The target is the chaperone NapD from Niveibacterium.

Target sequence: MRIVGLVLRAKPMHLDAVCASLAALPGVELHVRDDSEGKLVVTVEDLPGHGTTETLTQVQLVPHLVCTTLAYEYADDATSDNPPDLSRASATPA

Starting minibinder: MRLSRTFRRFLRPAVRSFSRALEKVRNSSASPRVLARAAAVERAIARLRRYLEAEERGGEASISPSEIFEILDTFIRFREAIQ

The two are predicted to dock like this:
């Protein structure tokens, strides 16, 4: 299983709509919200039928996001203990 | 604030992975940019350890949203510096 931590940014006026859109995505959980700065921390978790790659693509399509930044990726059963040499969440070609 | 179990499950391996990365940087000929980012990561890891240990003890544990964002930004910038 894989879990990915993301920092998301949007204008504060859009944060409620962004959070509503994120709540519709399987495996996405909101952990931290800063209304004054328009910032969120979410995790994206592998689920049966909903891999993290597909879900990350869906996160990037959420309306009103200014940017999506991958902070760290961890795999429960894999040896991903090394520092991130990870693909960027926001720049992945469709 | 107190962090969810899911987020703590994400943070514990992050602390371990960045700690190992710092050891490798200390044992290598790292650039000044990498060294500066490593110093920031050391402080970020120390803060997370204090929070996670407090949660494990069942005592009062809190960490602010601004602290979390600063810590994650530190991880992001370190990752960028070592790429």
């Amino acid at each position: 299983m894989r879990i990915v931590g993301l920092v998301l940014r949007a204008k504060p006026m859009h944060l409620d709509a962004v959070c509503a859109s994120l709540a519709a995505l399987p495996g996405v959980e909101l952990h931290v919200r800063d209304d004054s700065e328009g910032k969120l921390v979410v995790t994206v978790e592998d689920l049966p039928g909903h891999g993290t790659t597909e879900t990350l693509t869906q996160v990037q399509l959420v309306p009103h996001l200014v940017c999506t930044t991958l902070a760290y990726e961890y795999a429960d059963d894999a040896t991903s203990d090394n520092p991130p040499d990870l693909s960027r969440a926001s720049a992945t070609p469709a | 604030m107190r962090l969810s179990r899911t987020f703590r499950r994400f943070l514990r391996p992050a602390v371990r992975s960045f700690s190992r990365a710092l050891e490798k940087v200390r044992n290598s000929s790292a650039s000044p940019r990498v060294l500066a980012r490593a110093a920031a990561v050391e402080r970020a890891i120390a803060r997370l350890r204090r929070y996670l240990e407090a949660e494990e003890r069942g005592g009062e544990a809190s960490i602010s949203p601004s602290e979390i964002f600063e810590i994650l930004d530190t991880f992001i910038r370190f990752r960028e510096a070592i790429q």

All structures and binding outcomes described here are computed predictions, not measurements.

Binder R9, in helix 1, forms a salt bridge with target E45. What happens when R9->E reverses its charge?

Prediction: The mutant is about level with the starting design, which remains the baseline. E9 has no lasting contact, and binder T6 loses its hydrogen bond to target E29. New contacts may compensate: binder F10 reaches target V4, and binder S17 bonds to the backbone of target N82.

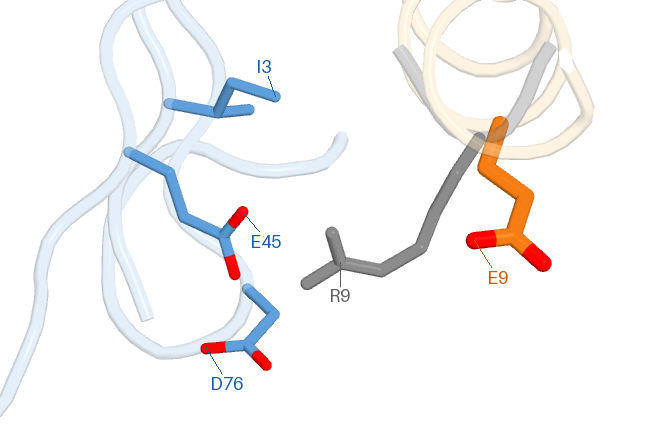
R9->E is shown with the old side chain in gray, the new one in orange, and target I3, E45 and D76 in blue. These views use one predicted model apiece and draw its polar contacts as dashes; the text counts only contacts that most of the models share.

Binder T6, in helix 1, hydrogen-bonds to target E29 and rests against H31. What does T6->K do?

Prediction: The calculation has no real preference, and the baseline stays. K6 forms salt bridges with target E29 and E45, but binder R9 loses its own bridge to E45, so the replacement may simply trade one interaction for another.

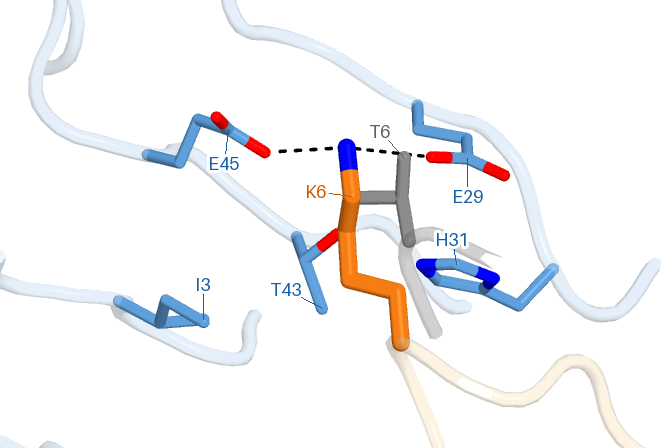
T6->K is shown with target I3, E29, H31, T43 and E45.

Suppose the same threonine changes by T6->R, while S17->G removes a helix 1 side chain that touches target Y72. How does this pair fare?

Prediction: It is expected to be a much stronger binder and becomes the baseline. R6 bridges target E29 and E45, and binder R9 keeps its bridge. G17 only grazes target Y72 and L86, while the backbone of binder P13 bonds to Y72. Binder F10 and K24 gain contacts with target V4 and S87, respectively. Both charge pairing and extra room around Y72 could contribute.

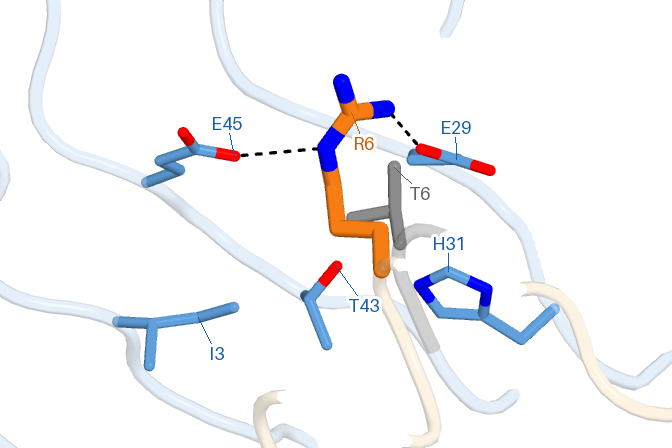
T6->R is shown with target I3, E29, H31, T43 and E45.

Binder F18, in helix 1, lies against target Y72 and L86. What comes of adding a hydroxyl with F18->Y?

Prediction: The calculation favors this mutant, and it is carried forward. Y18 stays against target Y72 and hydrogen-bonds to the backbone of A71. The gain probably comes from adding a polar anchor while keeping the aromatic contact.

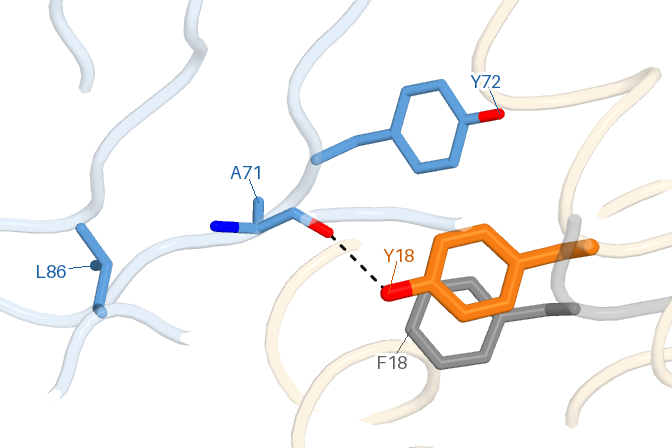
F18->Y appears beside target A71, Y72 and L86.

Binder I82, near the end of helix 3, has no persistent contact with the target. Does I82->L matter?

Prediction: Expected binding is about the same, so the baseline keeps I82. Leucine finds no steady partner either, which probably explains the indifference.

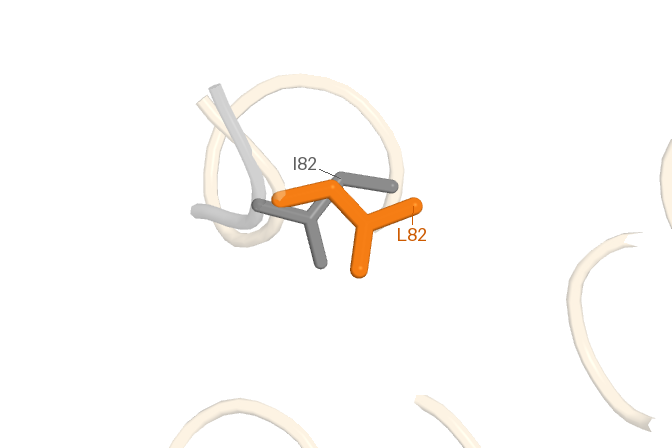
I82->L is shown, with no target residue close enough to draw.

Binder R6 lies along target E29 and H31 and forms salt bridges with E29 and E45. What does R6->K change?

Prediction: The calculation rates the two about equally, and R6 stays. Lysine keeps both bridges, so either positive side chain seems to serve. Since lysine is also no improvement on threonine in the starting design, S17->G may matter in the earlier gain, though it is not tested alone.

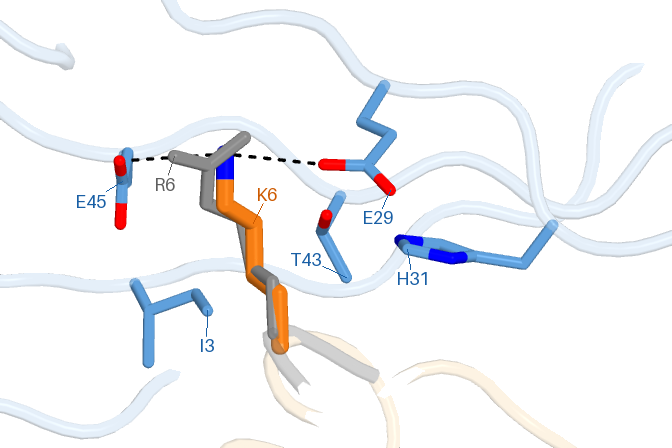
R6->K is shown with target I3, E29, H31, T43 and E45.

Binder P65, in helix 3, touches target V32. What if P65->A is combined with I82->L, at the position with no steady partner?

Prediction: The mutant is neither favored nor disfavored, and neither replacement is kept. A65 only brushes target V32 and R33, and L82 remains unengaged. As I82->L is neutral alone, the proline's contact appears to contribute little.

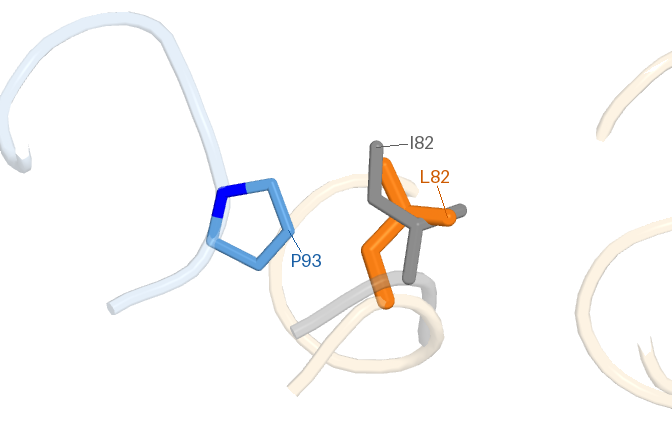
I82->L appears near target P93, with the old binder laid onto the new pose.

Binder F10, in helix 1, sits among target I3, V4, G5, T43 and Y72, while binder G17 just skims Y72. What follows from F10->A with G17->R?

Prediction: The calculation strongly disfavors the pair, and the baseline holds. A10 retains only target I3 and Y72. R17 bonds to the backbone of target P84, but binder Y18 loses contact with Y72. Removing the ring probably leaves a gap, although a bulky residue at 17 may also do harm.

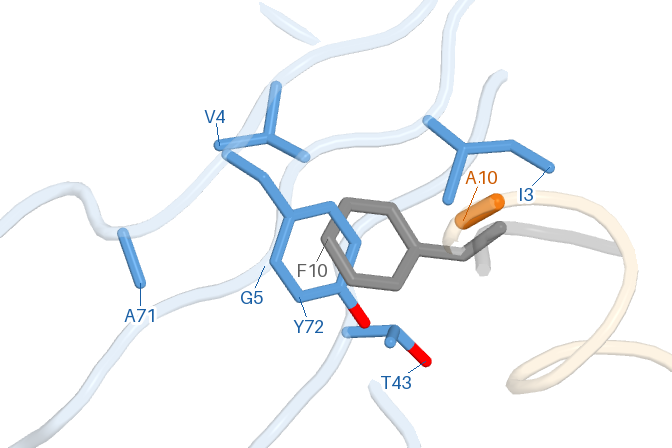
F10->A is shown with target I3, V4, G5, T43, A71 and Y72.

What if F10->W enlarges that ring, while Y18->H replaces the binder tyrosine that bonds to target A71 and touches Y72?

Prediction: Little change in binding is expected, and the baseline is retained. W10 covers target I3, G5, T43, A71 and Y72 and bonds to the backbone of Y72. H18 still touches Y72 but lacks the bond to A71. A gain at one position could be masking a loss at the other.

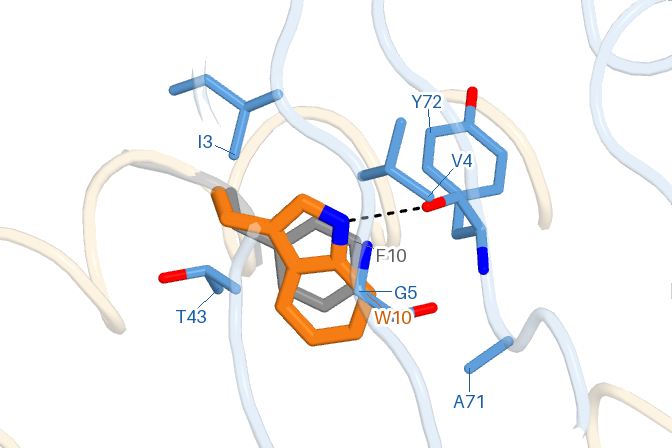
F10->W is shown with target I3, V4, G5, T43, A71 and Y72.

In helix 1, binder A14 sits against target Y72, and binder R20 has no regular partner. How do A14->K and R20->F fare together?

Prediction: A much weaker binder is expected, and both are dropped. K14 still touches Y72 and F20 makes no stable contact, but the binder shifts. It loses the bridge from R9 to target E45, the contact of F10 with target V4, and the bond from Y18 to target A71. Lysine may be too long for alanine's space, though R20->F could share the blame.

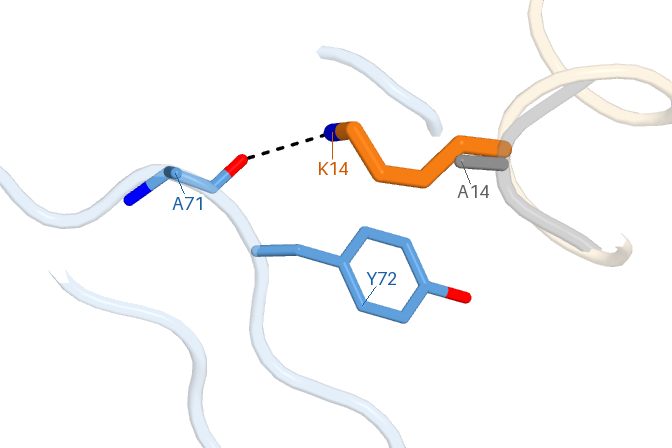
A14->K appears beside target A71 and Y72, with the old binder laid onto the new pose.

The ring of binder F10 spans target I3, V4, G5, T43 and Y72. What does F10->L do on its own?

Prediction: The calculation disfavors it, so F10 stays. L10 touches target I3 and T43 and bonds through its backbone to Y72, but no longer reaches V4 or G5. Binder R9 also loses its salt bridge. A flat ring probably covers the surface over glycine, which has no side chain, better than branched leucine does.

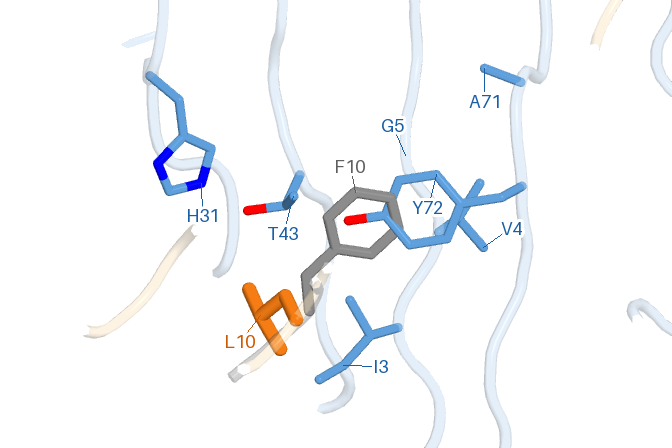
F10->L is shown with target I3, V4, G5, H31, T43, A71 and Y72.

In helix 1, binder F7 contacts target H31, V41 and T43, and binder P13 contacts target Y74. What is the effect of F7->L with P13->Y?

Prediction: This mutant is expected to be a stronger binder and takes over as the baseline. L7 keeps only target H31, while Y13 spreads across target M1, I3 and Y74. The broader contact and the removal of a proline from the helix are plausible reasons, but neither replacement is tested separately.

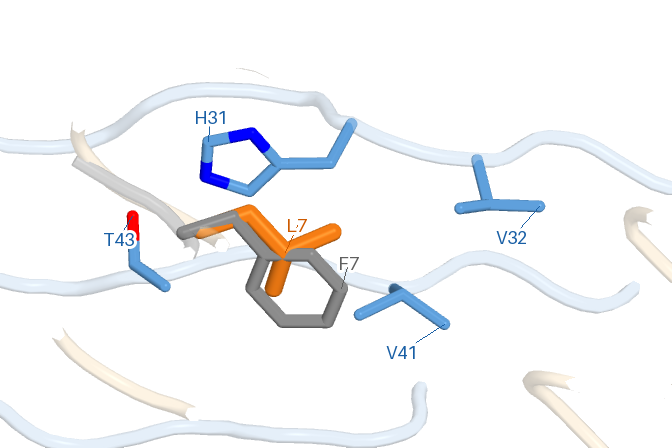
F7->L appears with target H31, V32, V41 and T43.

Binder R6 pairs with target E29 and E45, and binder R9 with E45. What happens when R6->L and R9->W make both positions hydrophobic?

Prediction: The pair is disfavored by the calculation and is not kept. L6 touches target H31, and W9 lies on target I3 and Y74. The salt bridges of both positions are gone, and binder Y13 loses target M1 and I3. Leaving the glutamates without positive partners probably costs something, and W9 may also compete with Y13 for space.

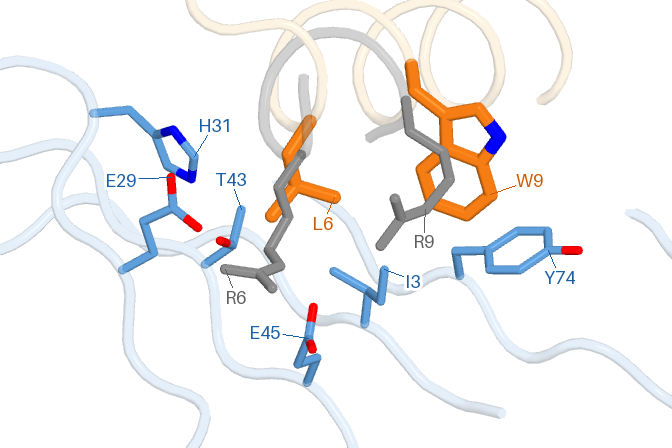
R6->L and R9->W are shown with target I3, E29, H31, T43, E45 and Y74.

Binder A14 meets target Y72, while binder L72, in helix 3, nestles against target V7, V41 and A71. Where do A14->I and L72->S lead?

Prediction: The mutant is expected to bind much more weakly, leaving the baseline in place. The binder changes position, with I14 and S72 both touching target Y72 and the serine hydrogen-bonding to it. Leucine's hydrophobic contacts vanish, as do the links from binder S4 to target H31 and from binder R9 to target E45. Crowding at 14, a polar residue at 72, or both could be responsible.

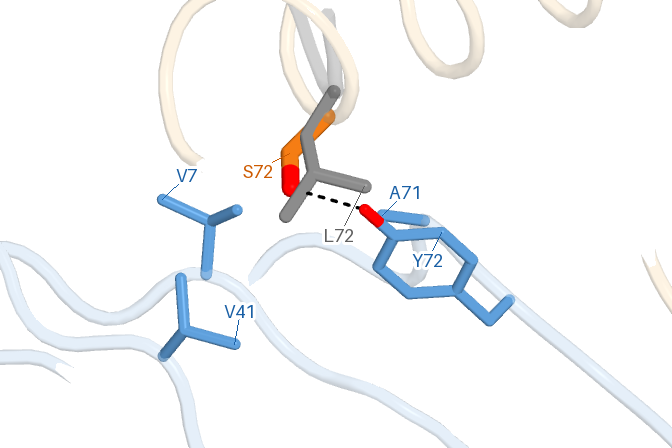
L72->S appears with target V7, V41, A71 and Y72.

Binder Y18 bonds to the backbone of target A71 and touches Y72, and binder D73, in helix 3, forms a salt bridge with target R9. What about Y18->L with D73->P?

Prediction: Weaker binding is expected, and the baseline stands. L18 keeps target Y72 but cannot make the hydrogen bond, and P73 has no lasting partner. The loss of these polar links may explain the result, and proline may also strain helix 3.

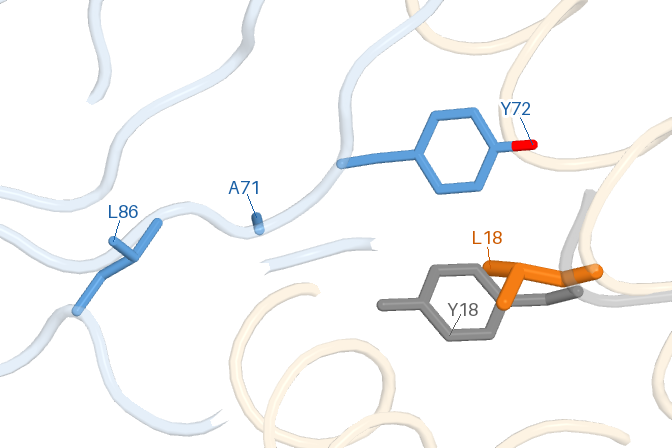
Y18->L is shown beside target A71, Y72 and L86.

In helix 3, binder P65 rests on target V32, and binder I68 lightly brushes target V32 and V41. How does the design respond to P65->K with I68->Q?

Prediction: The calculation disfavors the mutant, and it is set aside. K65 keeps target V32 and bonds to the backbone of R33, while Q68 only grazes V32. Binder R79 loses its bond to the backbone of target L70. Polar side chains may suit these valines poorly, but the contacts give no clear explanation.

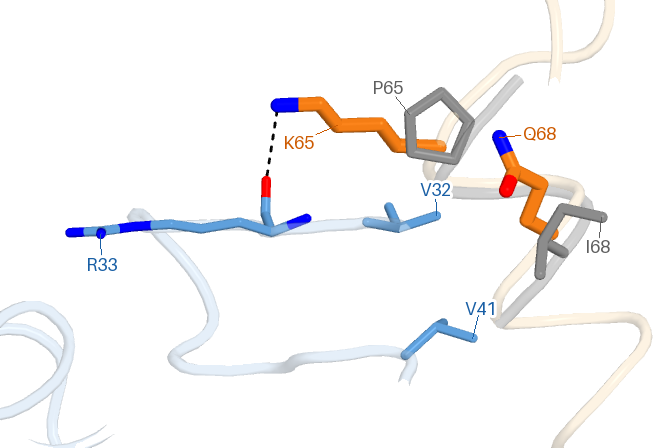
P65->K and I68->Q appear with target V32, R33 and V41.

Binder F10 covers target I3, V4, G5, T43 and Y72, and binder I82 now has fleeting contact with target A89 and T92. What results from F10->H with I82->V?

Prediction: The calculation puts the mutant on a par with the baseline, which is kept. H10 touches target I3, T43, E45 and Y72 and hydrogen-bonds to the last two, while V82 has no steady contact. Histidine loses V4 and G5 as leucine does, but its flat ring and new bonds may make up for that.

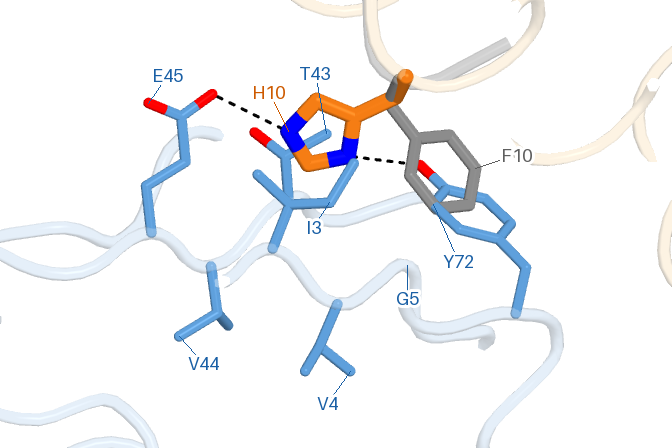
F10->H is shown with target I3, V4, G5, T43, V44, E45 and Y72.

The best design overall carries T6->R, F7->L, P13->Y, S17->G and F18->Y. It is expected to be a much stronger binder than the start, and its interface is modelled with confidence.

Final sequence: MRLSRRLRRFLRYAVRGYSRALEKVRNSSASPRVLARAAAVERAIARLRRYLEAEERGGEASISPSEIFEILDTFIRFREAIQ

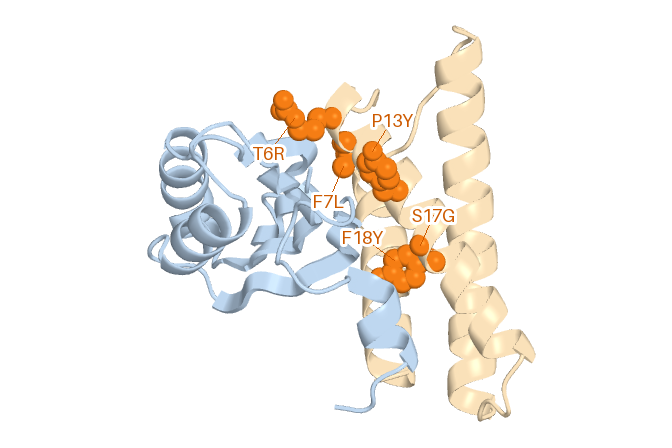
The final complex is shown with the target in pale blue, the binder in pale orange, and side chains that differ from the start as orange spheres.

What, then, does NapD want from a binder? Along helix 1, the predictions favor an aromatic ring at position 10, against target I3, T43 and Y72, and a tyrosine at 18 that reaches the backbone of target A71. Tyrosine at 13 is favored together with leucine at 7, as is glycine at 17 together with arginine at 6. Either arginine or lysine at 6 suits target E29 and E45, while the salt bridge from binder R9 seems dispensable on its own.

Along helix 3, the favored design keeps hydrophobic F69, L72 and I76 over the patch around target V7, V41 and A71. Binder D73 pairs with target R9, and binder R79 bonds to the backbone of target L70. None of these binder residues is changed alone, so their roles rest mainly on modelled contacts.

The predictions argue directly against leucine at binder position 10. With less certainty, because the replacements come in pairs, they also argue against alanine at 10, bulky residues at 14, removing both positive charges at 6 and 9, proline at 73, and polar side chains where helix 3 meets the target's valines.